# Changing a nanobody against an Aureobasidium cupin

Target, the Cupin 2 conserved barrel domain-containing protein from Aureobasidium: MAPKSRKEAEAEVRGWGFSHVFTWTDRPNAHYPPHTHAGVTTHLVLKGSLTLTYPDDPDPRKEQCHVGDRFDVDANKCHEVWIGPEGCTYVIGE

Starting nanobody: QVQLQESGGGLVQAGGSLRLSCAKSGRSSGIKIMGWFRQAPGKEREFVAAIIWLIGSTNYADSVKGRFTILRDKGMNTAYLQMNSLEPEDTAVYYCAAFRNMVDDKFEEAFWGQGTQVTVSS

This is the structural model for those sequences.
């Protein structure tokens, strides 16, 4: 499947109903320790990869996200993220 | 238009600490990210740190990771850069920035402060 352009991906996320849509790039191997934030957020991967886990779930599993994958984080849901070796660029909706 | 005012720069001895502040004022509804950049004499401006304003996610240049911390206080409309274990190589003009997007190393719709000098003596 061909990669979406940033403009197309941002439009898609707006179509999902998010009012604040922007693009963010993490550097290779960045690590976000377990954390929360207010409000639901969505993420659509444009380049690179990341690994996501929900450490407070009863049996937490790591989920890999690659180009074209979407993941949402519920308001106040604890999550942890590892950015892949090529970095990761993704559209955020909030 | 958003306006950015840096403060807290100065002269400090190697191994010391310094805290920079960047107050934003004016219209900031399109701003999603704040960051710090620096420019040493004869070099291009380089990324130091960035924070997603609402959710607090951070990113750091490798050269400062573990020594510098970017923080924000939403109530005060202010970003900070806490700089510890300073080295002479950290000497630069430090710029606060506010922007909508961070795509790779490119920043869109960026607004820049006027810069504050940090000088680290050996």

The site centered on the target strand carrying F22, T23, W24 and T25. The binder's CDR3 paired with its backbone, while CDR1 and CDR2 covered its aromatic rings. Around them, acidic CDR3 residues formed salt bridges with target R6, R27 and K47. All structures and binding outcomes here were computed predictions, not measurements.

## M102F+D105N

In CDR3, M102 made backbone hydrogen bonds with target T23 and T25 and lay against W24; D105 formed a salt bridge with target R27. The calculation disfavored the mutant, leaving the starting design as the incumbent. No reliable pose emerged, so ring bulk and lost charge both remained possible causes.

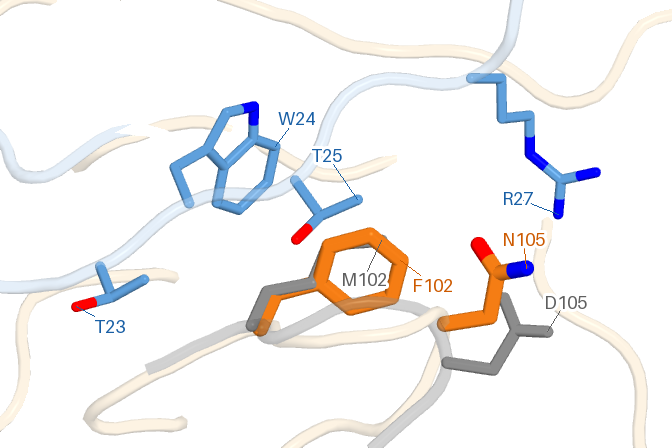
M102F+D105N near target T23, W24, T25 and R27, with old side chains gray, new ones orange and target residues blue. Each close-up shows one of several predicted models, with close polar atoms joined by dashes; some don't hold up in repeat predictions, and the text doesn't count them.

## M102L

M102, resting on target W24, was changed alone. This mutant was strongly favored and became the incumbent. Leucine kept the same packing and backbone bonds, so the contacts did not explain the gain; a less flexible side chain may have settled against the ring more easily.

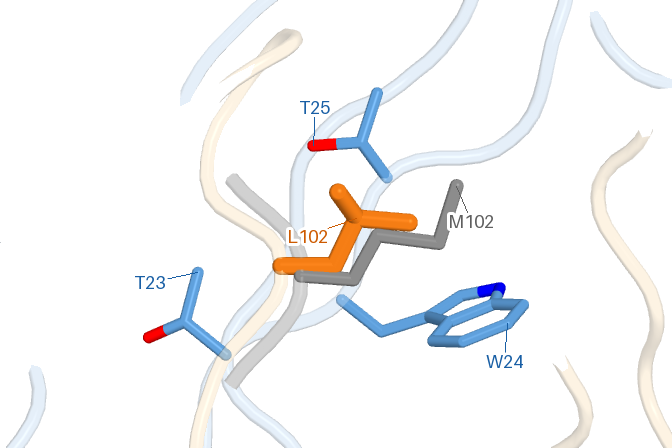
M102L beside target T23, W24 and T25.

## I55L+S57N

In CDR2, I55 touched target H37, and S57 touched target W24 and Y32. Favored by the calculation, the pair was carried forward. L55 additionally reached target I92 and N57 kept serine's partners, although binder T58 lost its backbone bond to target Y32. Wider hydrophobic contact may have helped, but neither change was tested alone.

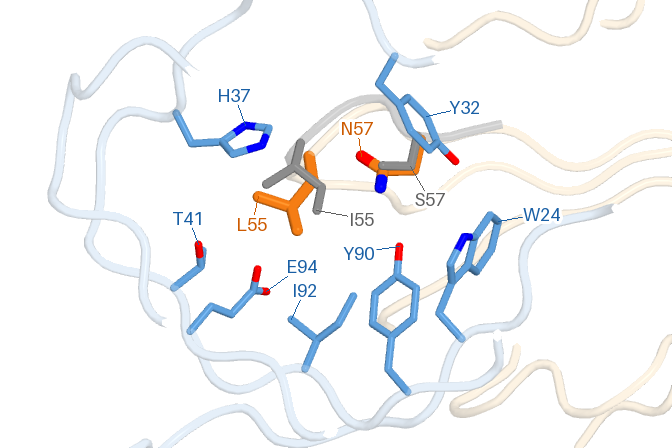
I55L+S57N among target W24, Y32, H37 and I92.

## I51Y

I51 in CDR2 only grazed target W24. The calculation was indifferent to tyrosine, and the incumbent stayed. Y51 remained just as peripheral, and a new hydrogen bond from binder N57 to target Y90 brought no evident benefit.

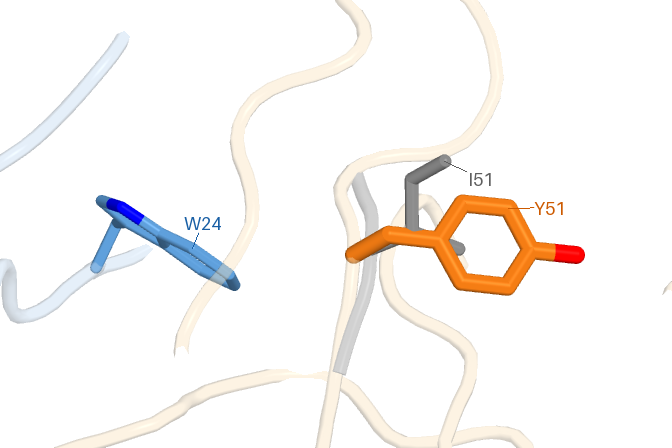
I51Y near target W24.

## L54Y+D104T

L54 in CDR2 brushed target E94. D104 in CDR3 formed a salt bridge with target K47, a hydrogen bond to T89 and a backbone bond to T25. The mutant was strongly disfavored and dropped. It could not be placed reliably; losing the acid was a plausible cost, inseparable from adding the tyrosine.

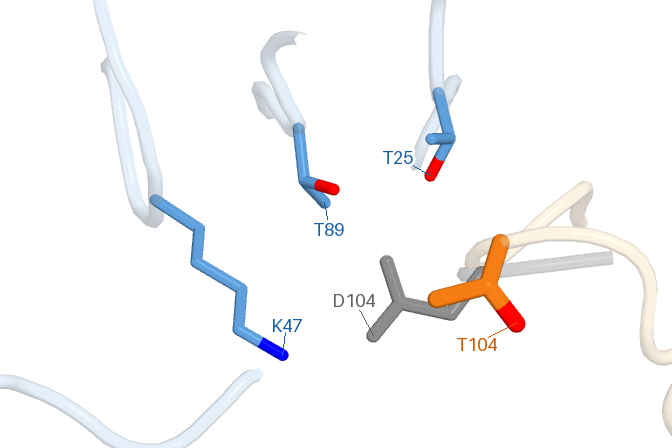
D104T with target T25, K47 and T89.

## I52K+N57F

Within CDR2, I52 lay on target F22 and W24, and N57 on target W24 and Y32. The calculation strongly disfavored this pair. The pose was uncertain, though a charge buried among aromatic rings or crowding by phenylalanine could have been responsible.

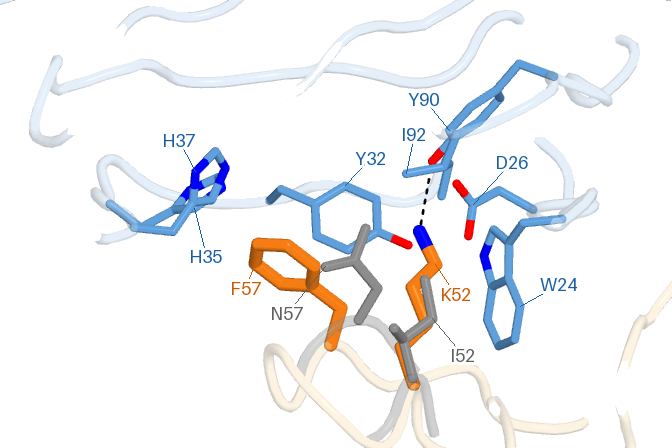
I52K+N57F near target W24, Y32 and Y90.

## I31L+D104E+K106Y

I31 in CDR1 and K106 in CDR3 had no consistent target partners, whereas D104 engaged target T25, K47 and T89. The triple mutant was favored and replaced the incumbent. E104 kept the backbone bond and salt bridge, lost the bond to target T89 and now packed against K47. Binder T58 regained its bond to target Y32. Glutamate's longer reach may have suited the lysine, but L31 and Y106, still without steady contacts, could have contributed indirectly.

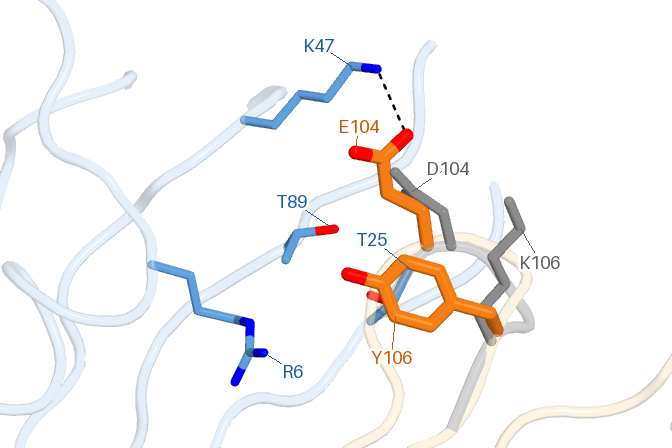
D104E+K106Y with target R6, T25, K47 and T89.

## T58V

T58 in CDR2 hydrogen-bonded to target Y32 through its backbone. Valine was neither favored nor disfavored, and was not kept. That bond survived, consistent with its needing no particular side chain, while binder K32 lost a hydrogen bond to target H20.

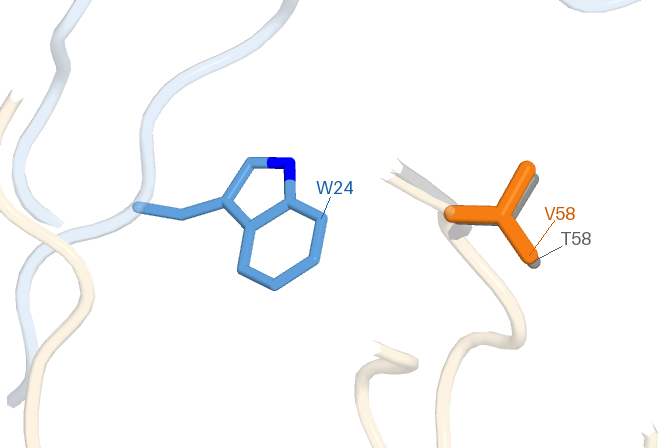
T58V with target W24.

## I52F+V103I

I52 covered target F22 and W24, and V103 in CDR3 sat against target R6 and T23. Enlarging both was strongly disfavored by the calculation. No dependable pose resulted; since both positions stayed hydrophobic, crowding was a reasonable guess.

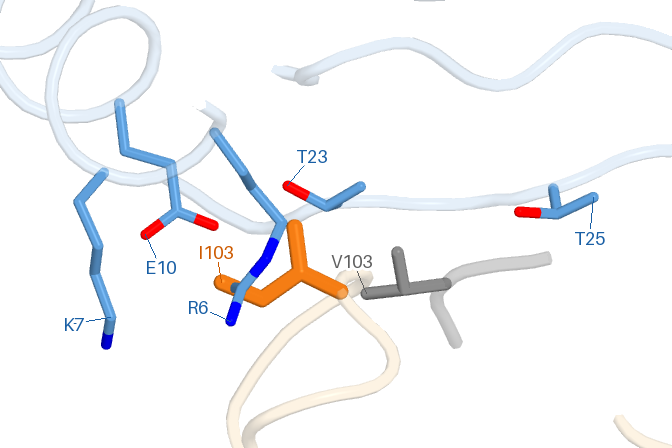
V103I, laid onto the incumbent's pose, near target R6, E10 and T23.

## N101L

N101 in CDR3 touched target T23 and hydrogen-bonded to its backbone. The calculation strongly disfavored leucine and gave no trustworthy pose. Although similar in size, leucine lacked the amide, suggesting that the polar bond mattered.

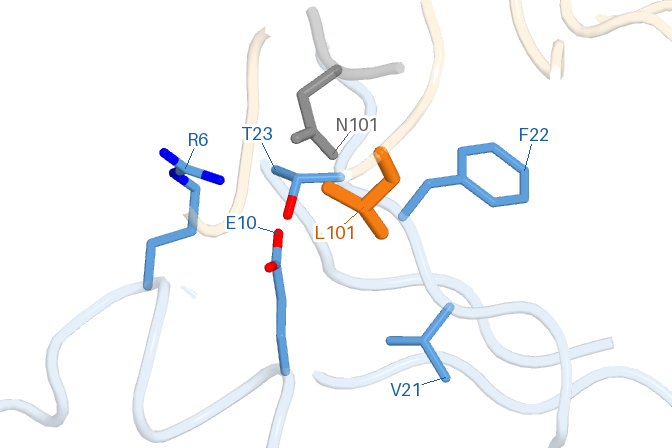
N101L, laid onto the incumbent's pose, near target R6, F22 and T23.

## L54N+R100I+N101D

L54 made glancing contact with target E94, as did CDR3's R100 with target F22 and T23; N101 bonded to the target T23 backbone. The combination was disfavored. N54 gained a hydrogen bond to target E94, and I100 only skimmed F22. D101 kept the backbone contact and formed a salt bridge with target R6, but sat close to E10. Repulsion between those acids may have outweighed the gains, though the changes were not separated.

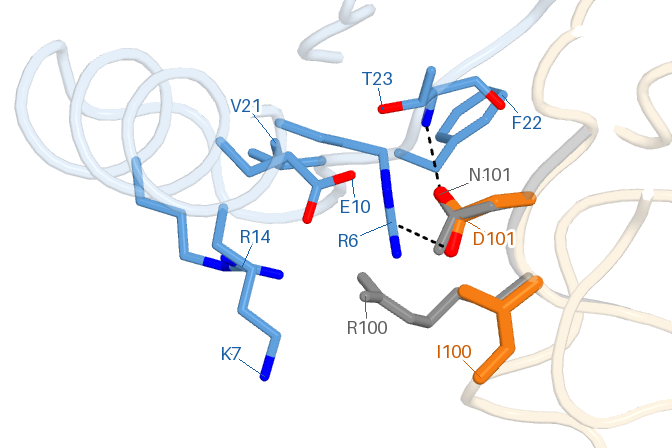
R100I+N101D among target R6, E10, F22 and T23.

## L54S

L54, at the fringe of target E94, was changed alone. Serine was favored by the calculation and joined the incumbent. It hydrogen-bonded to target E94, probably suiting the carboxylate better than a hydrocarbon did. N54 had also made such a bond, but its companion changes may have masked any benefit.

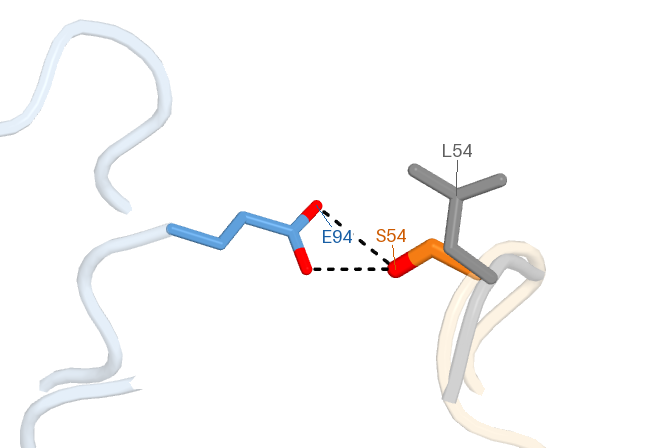
L54S beside target E94.

## I52R+V103I+E104G

I52 contacted target F22 and W24, V103 target R6 and T23, and E104 target T25 and K47. This mutant was strongly disfavored. R52 kept the rings, reached target I92 and formed a salt bridge with E94; I103 kept valine's partners. G104 retained only its backbone bond. Elsewhere, binder L55, T58 and D62 lost links to target I92, Y32 and R27, respectively. The missing bridge to target K47 and a disturbed CDR2 were both plausible costs.

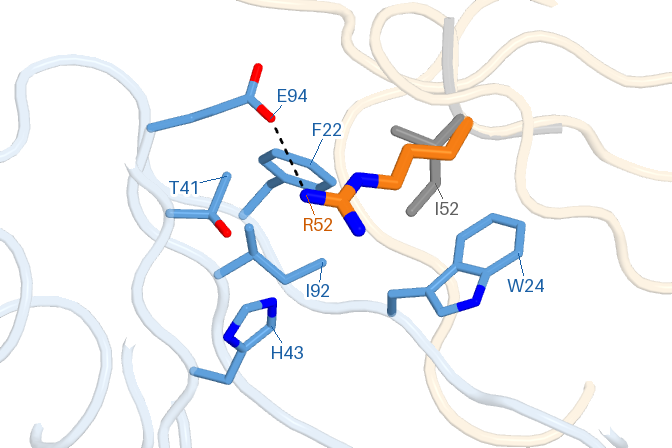
I52R among target F22, W24, I92 and E94.

## A50M

The methyl group of A50 in CDR2 rested on target W24. The calculation strongly disfavored methionine. M50 still touched the ring, but binder N57 no longer did, and binder T58 and N59 lost hydrogen bonds to target Y32 and T25. Despite some new packing elsewhere, the longer side chain seemed to wedge CDR2 away.

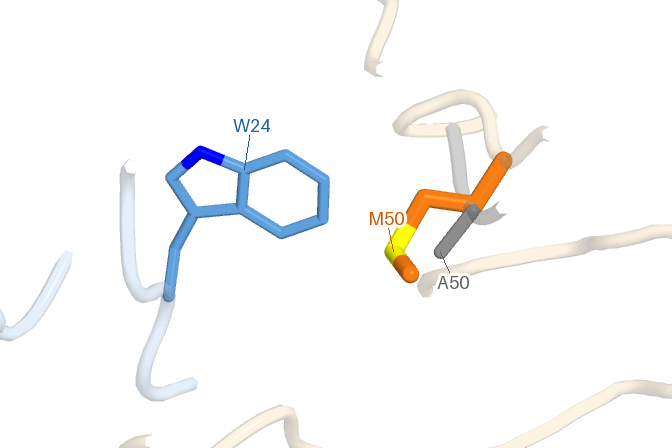
A50M against target W24.

## I33F+V103S+E108D

I33 in CDR1 touched target W24. In CDR3, V103 lay against target R6 and T23, and E108 formed a salt bridge with R6. Together the changes were strongly disfavored. F33 added contact with target F22, but S103 and D108 scarcely reached their partners, and binder K32 lost its packing against target H20. Shortening both side chains around target R6 may have cost more than the ring supplied.

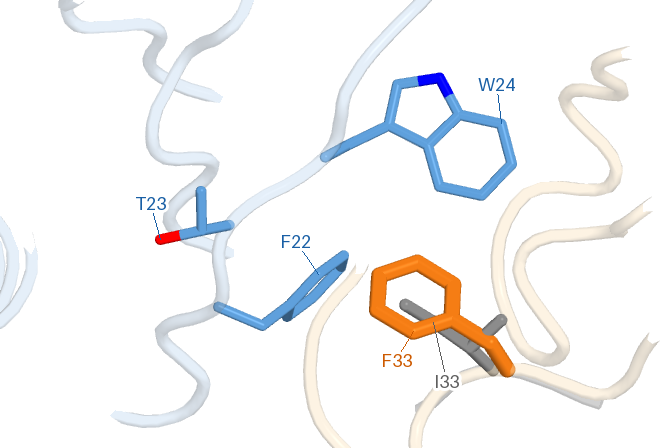
I33F beside target F22, T23 and W24.

## L102V

L102 covered target W24 and paired with the backbone of T23 and T25. Valine was disfavored by the calculation. Those contacts persisted, but binder N59 and D62 lost their polar links to target R27. A shorter, beta-branched side chain perhaps filled the space less well and altered the seating.

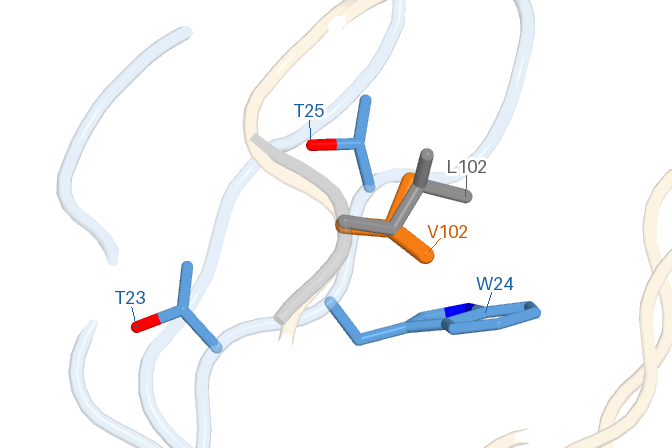
L102V beside target T23, W24 and T25.

## N101Y

N101 held target T23 by packing and a hydrogen bond to its backbone. The calculation strongly disfavored tyrosine. Y101 lost both interactions and lay against target R6, where binder V103 lost its packing. As with leucine, the result pointed to a need for a compact polar group.

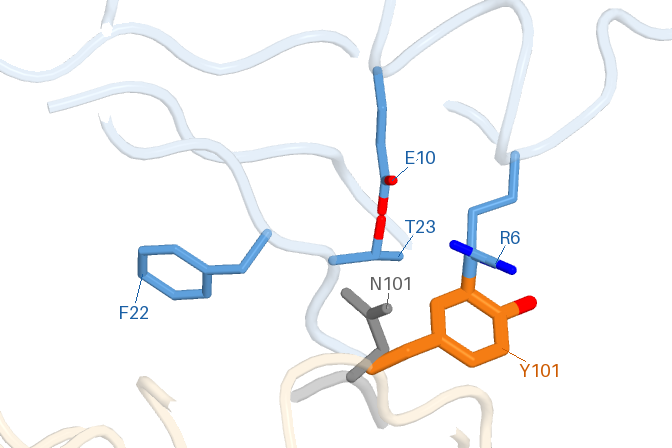
N101Y near target R6, E10 and T23.

## N57D+T58M+E108R

N57 touched target W24 and Y32, T58 bonded to target Y32, and E108 paired with target R6. The mutant was strongly disfavored. In a shifted pose, D57 formed a salt bridge with target R27, M58 had no steady partner, and R108 met target G39 and E94. Reversing the charge beside target R6 may have driven the shift, though the CDR2 changes could also have contributed.

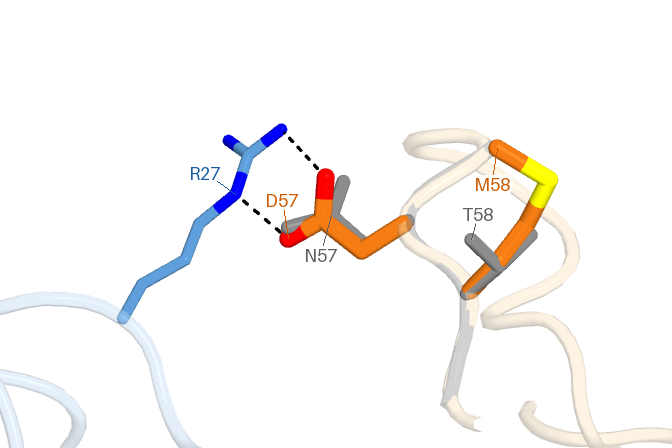
N57D+T58M near target R27, with the old binder laid onto the new pose.

## The final design and the target's preferences

The best design carried I31L+L54S+I55L+S57N+M102L+D104E+K106Y. It was strongly favored over the start, and its interface was predicted with confidence.

Final nanobody: QVQLQESGGGLVQAGGSLRLSCAKSGRSSGLKIMGWFRQAPGKEREFVAAIIWSLGNTNYADSVKGRFTILRDKGMNTAYLQMNSLEPEDTAVYYCAAFRNLVEDYFEEAFWGQGTQVTVSS

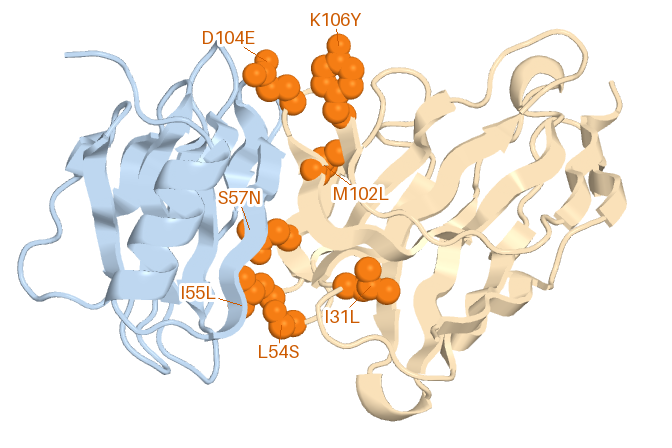
The final complex, with the target pale blue, the binder pale orange and side chains differing from the start as orange spheres.

The predictions favored a binder whose CDR3 backbone paired with target T23 and T25, while modest aliphatic side chains at I33, A50, I52 and L102 surrounded target W24. Leucine was the best residue tried at binder position 102, and asparagine at 101. Around that core, the calculation favored a small hydrogen-bond donor at 54 facing target E94. The preferred design also placed L55 against target H37, T41 and I92, N57 against W24 and Y32, and V103 against R6 and T23. Its acids E104, E108 and D62 faced target K47, R6 and R27, although their individual contributions were not isolated.

The predictions argued against bulk at binder position 50 and hydrophobic or aromatic residues at 101. Less certainly, because the changes came in groups, they disfavored large or charged residues at 52 and removal of the acids at 104 and 108. New contacts seldom helped when they came at the expense of the existing fit.